The target was phosphatidylethanolamine N-methyltransferase from Cereibacter sphaeroides. The site was a largely hydrophobic surface of helices and loops, interspersed with charged residues.

Target sequence: MELDAVSRSYKRWAIYDFSFGKVSESPRRRTAAHVNARGGRVLEVGVGTGLSLPLYSHRVAVTGIDFSHEMLARAREKVEEMGLEPVKELRQMDARELDFPDETFDTVVAMFLVSVVPEPERVVSEMARVCRKGGEVVIVNHFARDKGPLAAVEKALARFENTLGWHSDFAIERVTADPRLEVVEQTPMSPGGLFTFLRFQRR

Starting 77-residue minibinder: SELDDAIAARVTLIFHNVMARRPTASQVDALTEMMDWIRDSELGKSPKVRATAEFYSKFLEYLKQDPDFRKLLTVDQ

This is the structural model for those sequences.
């Protein structure tokens, strides 16, 4: 890869992390704080470029997975550069078929993921499977709204759904139906309640 | 305002969601059209929302000119 190509790649990922990192910072920090307080073995599904990874404490042992080799390369760079000891493994994996035994993890986390996977119900089912009984599944995501000024903005933007090839209105019911998962918390998160913190008890 | 922050955040989230799934060239063009529309619409009267849309419009233009980015795109059907 030429020096110019390396410089362009670096700029691209720095801008990506900066922009999304600002939007997701508060919900990411609050989620990581909860996970750290629980301790134990953690699976983060859809780790992306690893924006959450520096937030994990010594109380947890983290395995991260993502489908994208390119994003994982950025996540691995963060782990190496920052010496992120709690992060034990980063693997390329399709979240629809998690290559882990049943009931392996104390906490299974998906942040900003479930609305962008092709089969979110299947991903949630796999998250439930690999989470131990008595453990927790945690999902943070934007979900569809019916009312308020943000809902009106969503309606205005919906005109682009077909041209983008991706749907903007992701219903919370898509991720709350697994019989092994009981919703024990549903809390709006900043900015402006844009994100929802869903915490499930694994039965 | 908190609403303007949430709108700017939603625009950023849409950008992120499209780009995270290896978009087609047509999807990248559609995303550019959305950013330009936001800039020029009632939403773009908010300085924060307008700045966000302008930032992504410029970033998408930069990405379209990058040969390495073009290799990452999914082929249009």

All structures and changes in binding were computational predictions, and none was confirmed by measurement. Each mutant was compared with the parent sequence, meaning the best design up to that point. Replacements always refer to binder residues.

## Mutant 1: R10L

R10, in binder helix 1, formed a salt bridge with target E154 and lay against H142 and L194. Its replacement was predicted to boost binding, and R10L entered the parent sequence. Leucine contacted target E154, W166 and L194, suggesting that nonpolar packing here was worth more than the salt bridge.

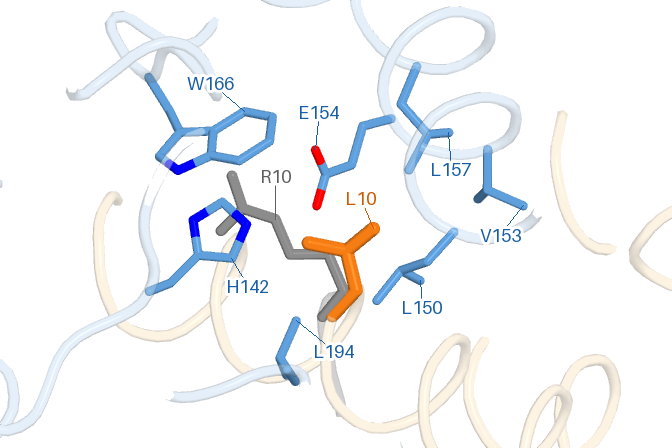
R10L among target H142, E154, W166 and L194, with the old side chain gray, the new one orange and target residues blue. Dashes in these pictures mark polar contacts in a single prediction; some don't hold up in repeat predictions, and the text doesn't count them.

## Mutant 2: N17I+Y56F

N17 in helix 1 touched target V116 and W166, and Y56 in helix 3 touched target S19. Predicted binding was about the same, and the parent sequence was kept. Both new side chains retained these partners, so neither the amide nor the hydroxyl appeared essential.

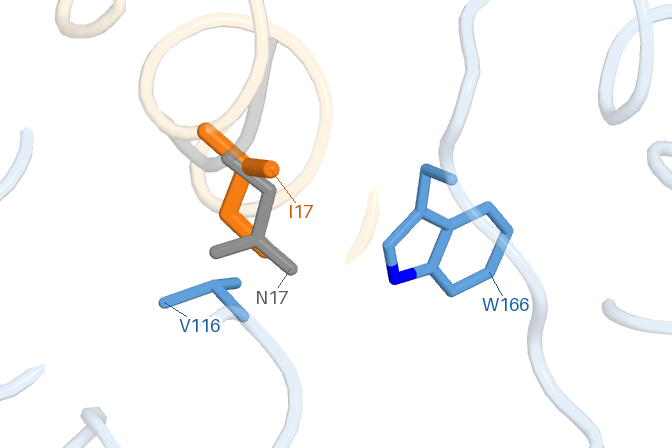
N17I beside target V116 and W166.

## Mutant 3: H16S+A30I+W37F+Y56F

H16 in helix 1 hydrogen-bonded to target Y16 and touched F20, while binder Y56 met target S19. In helix 2, A30 contacted target T163 and L164, and W37 covered target L157, R159 and F160. The mutant was predicted to bind comparably and was not retained. Serine hydrogen-bonded to target S19 instead, I30 reached target F160, and F37 added target A156. The new contacts may simply have substituted for those lost.

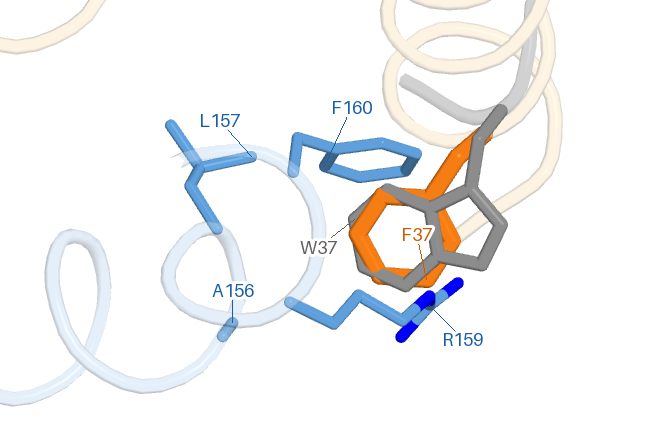
W37F with target A156, L157, R159 and F160.

## Mutant 4: H16S+R21Q

H16 lay against target Y16 and F20, whereas R21, at the end of helix 1, only grazed target M71, L113 and V116. The pair left predicted binding essentially unchanged and was set aside. Serine kept the aromatic neighbors without the hydrogen bond to Y16, and glutamine remained peripheral, suggesting that neither original side chain was critical.

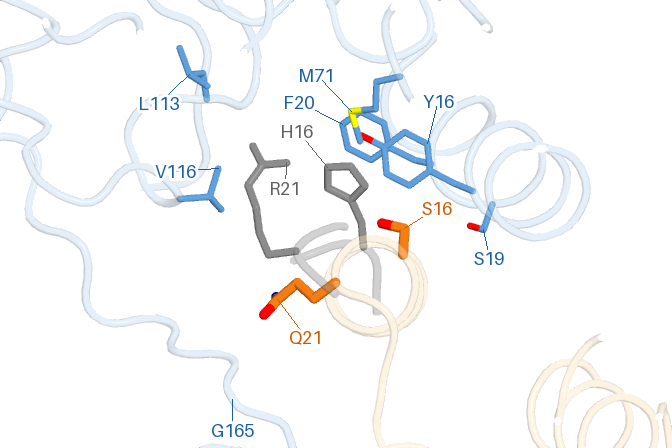
H16S+R21Q with target Y16, S19, F20, V116 and G165.

## Mutant 5: A30T+W37D

A30 adjoined target T163 and L164, and W37 rested on target L157, R159 and F160. This mutant was predicted to bind more weakly and was discarded. Threonine added contact with target F160, while aspartate exchanged the tryptophan's packing for a salt bridge to target R159. Loss of aromatic coverage was the likelier cause, although neither replacement was tested alone.

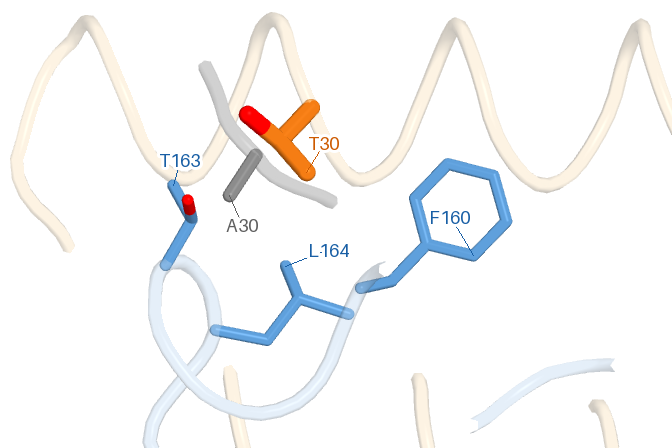
A30T beside target F160, T163 and L164.

## Mutant 6: A30W

The small A30, next to target T163 and L164, became tryptophan. No appreciable change in binding was predicted, and the parent sequence stood. The ring reached target F160 but lost L164, which may have been an even trade.

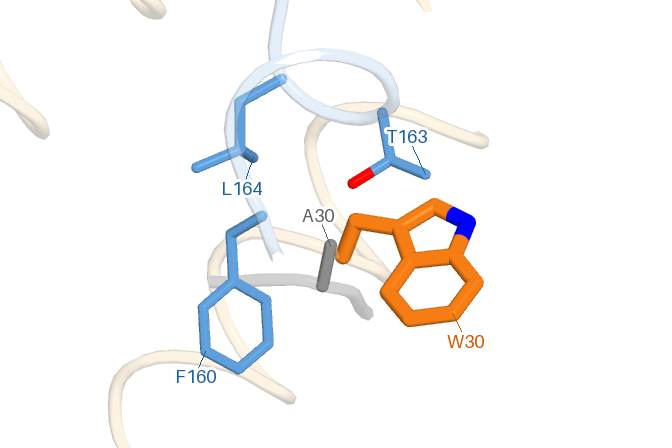
A30W beside target F160, T163 and L164.

## Mutant 7: L13E+Y62R

L13 in helix 1 contacted target H142 and F195, and Y62 in helix 3 scarcely reached target K11. The mutant was predicted to bind more tightly and became the parent sequence. Glutamate hydrogen-bonded to target H142 and touched F20, while arginine formed a salt bridge with target D4 and lay against S7. Either polar pairing could have accounted for the gain, as their effects were not separated.

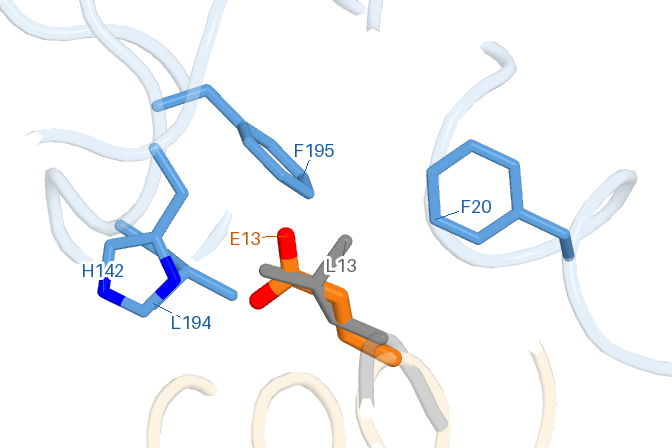
L13E among target F20, H142, L194 and F195.

## Mutant 8: H16S+W37Y+K58R+F59Y

H16 touched target Y16 and F20, and W37 covered target L157, R159 and F160. In helix 3, K58 had no stable partner, while F59 met target L3, V6, S7 and I15. Binding was predicted to be similar, so nothing was carried forward. Serine hydrogen-bonded to target S19 and the F20 backbone, and arginine only brushed target L3. Both tyrosines preserved the earlier packing, consistent with conservative aromatic exchanges.

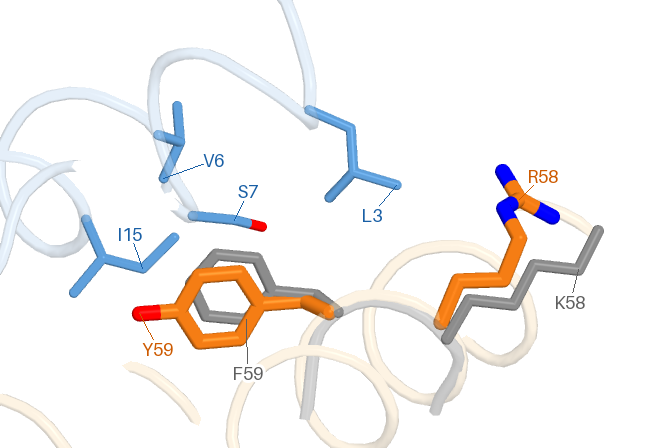
K58R+F59Y with target L3, V6, S7 and I15.

## Mutant 9: A30V

A30, still against target T163 and L164, was replaced by valine. The predicted effect on binding was neutral, and alanine stayed. Valine added contact with target F160, apparently too little to matter on its own.

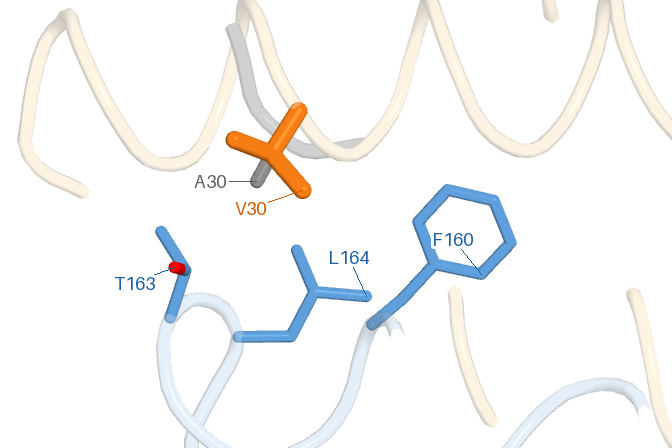
A30V beside target F160, T163 and L164.

## Mutant 10: F59L

F59 sat against target L3, V6, S7 and I15. With leucine there, the design was predicted to bind about as well, and the parent sequence was kept. Leucine lost I15 but held the other partners, suggesting that this patch did not require a ring.

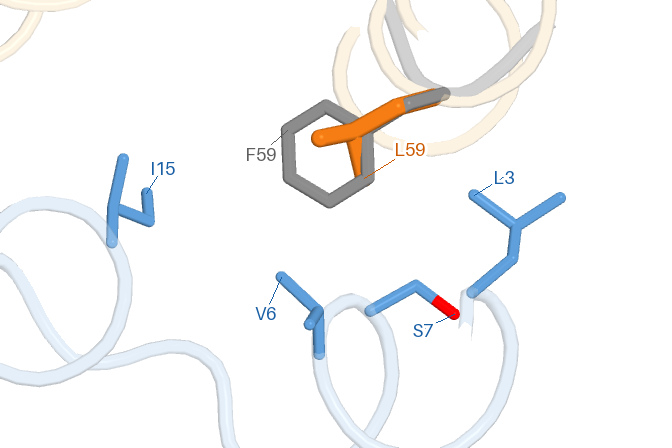
F59L with target L3, V6, S7 and I15.

## Mutant 11: L3W

Binder L3, near the start of helix 1, contacted target P149 and L150. Tryptophan was predicted to diminish binding and was rejected. It kept those partners and also reached target V153, so the contacts did not explain the result.

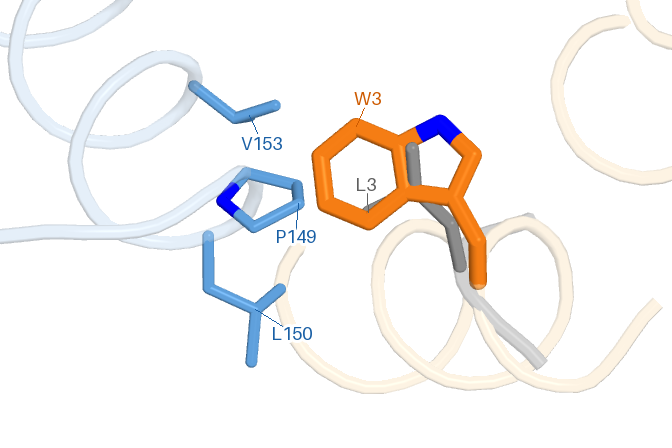
Binder L3W with target P149, L150 and V153.

## Mutant 12: A9G+R62K

A9 in helix 1 touched target V23 and P191, and R62 paired with target D4 and touched S7. Predicted binding hardly moved, and neither replacement was adopted. Glycine made only glancing contacts, and lysine had no persistent partner. This tolerance hinted that the D4 salt bridge was dispensable, although new packing elsewhere, including binder T12 against target F20, may have compensated.

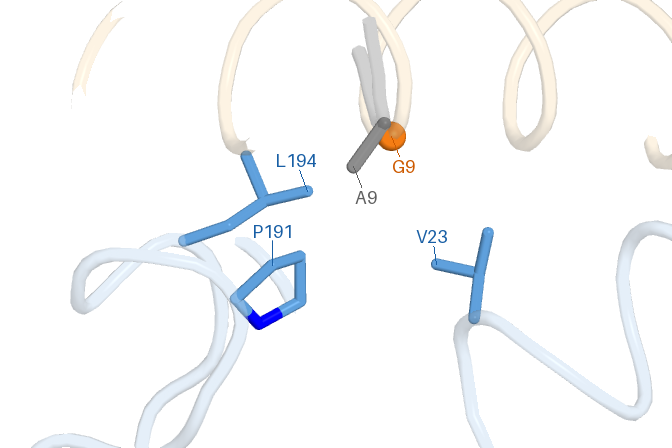
A9G near target V23, P191 and L194.

## Mutant 13: A30V+W37Y+Y56F+F59Y

A30 and W37 lay along the target helix spanning L157 to L164. Y56 skimmed target S19, and F59 met target L3, V6, S7 and I15. The mutant was predicted to bind neither better nor worse, leaving the parent sequence in place. V30 gained target F160, Y37 kept the tryptophan's partners, F56 settled against target S19, and Y59 retained only target I15. Small gains and losses may have cancelled.

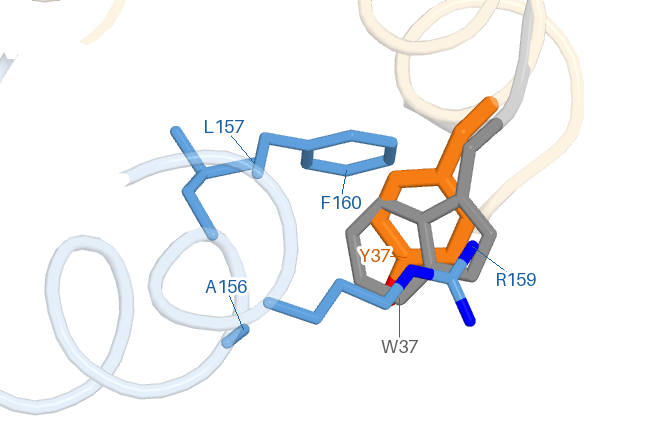
W37Y with target A156, L157, R159 and F160.

## Mutant 14: H16S+A30V+F59Y+F69M

H16 contacted target Y16 and F20, A30 target T163 and L164, and F59 target L3, V6, S7 and I15. F69, in helix 4, rested on target Y10. The combination was predicted to bind slightly better and became the parent sequence. Serine added hydrogen bonds to target S19 and the F20 backbone, valine reached target F160, tyrosine kept target L3 and I15, and methionine stayed on target Y10. Only F69M had not appeared in an earlier neutral mutant, but it was never isolated, and the small gain may have been collective.

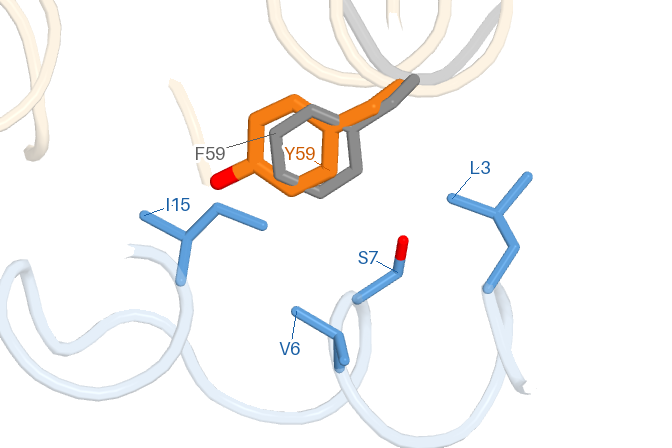
F59Y with target L3, V6, S7 and I15.

## Mutant 15: Y59F

Y59, which touched target L3 and I15, was returned to phenylalanine. The reversion was predicted to leave binding much as it was, so tyrosine remained. Phenylalanine contacted target L3 and S7, and the result suggested that the hydroxyl had contributed little to the preceding gain.

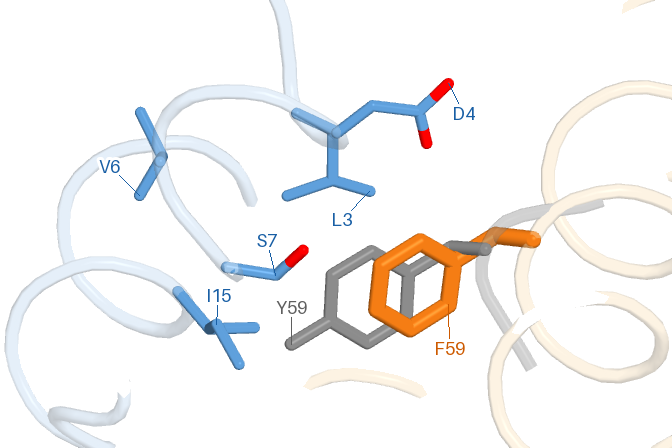
Y59F with target L3, D4, V6, S7 and I15.

## Final design and target preferences

The best design carried R10L+L13E+H16S+A30V+F59Y+Y62R+F69M and was predicted to bind far better than the starting design, with a confidently modelled interface.

Final sequence: SELDDAIAALVTEIFSNVMARRPTASQVDVLTEMMDWIRDSELGKSPKVRATAEFYSKYLERLKQDPDMRKLLTVDQ

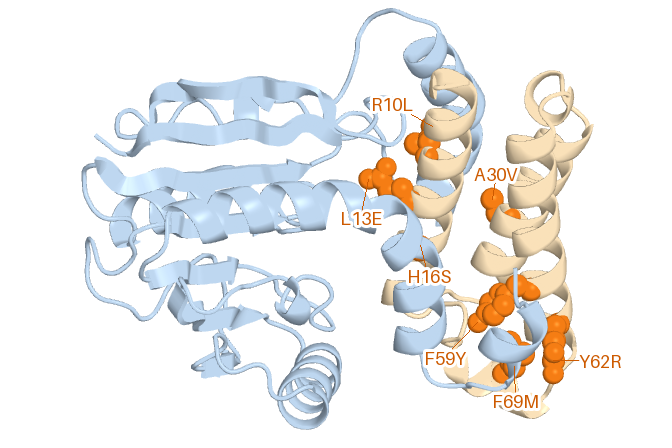
The final complex, with the target pale blue, the binder pale orange and side chains that differ from the start as orange spheres.

The predictions favored an interface carried by binder helices 1 and 2. The clearest preference was for leucine over arginine at position 10, against target W166 and L194. An aromatic residue at position 37 appeared to suit target L157, R159 and F160, with tryptophan, phenylalanine and tyrosine all tolerated. Glutamate at 13, hydrogen-bonded to target H142, was favored together with arginine at 62 near target D4, although the arginine seemed replaceable.

Serine at 16, valine at 30, tyrosine at 59 and methionine at 69 offered only a slight joint advantage in predicted binding, and positions 30 and 59 each accepted several hydrophobic side chains. The predictions argued against tryptophan at binder position 3 and, less directly, against trading the aromatic packing at position 37 for an acidic side chain, even one that formed a salt bridge.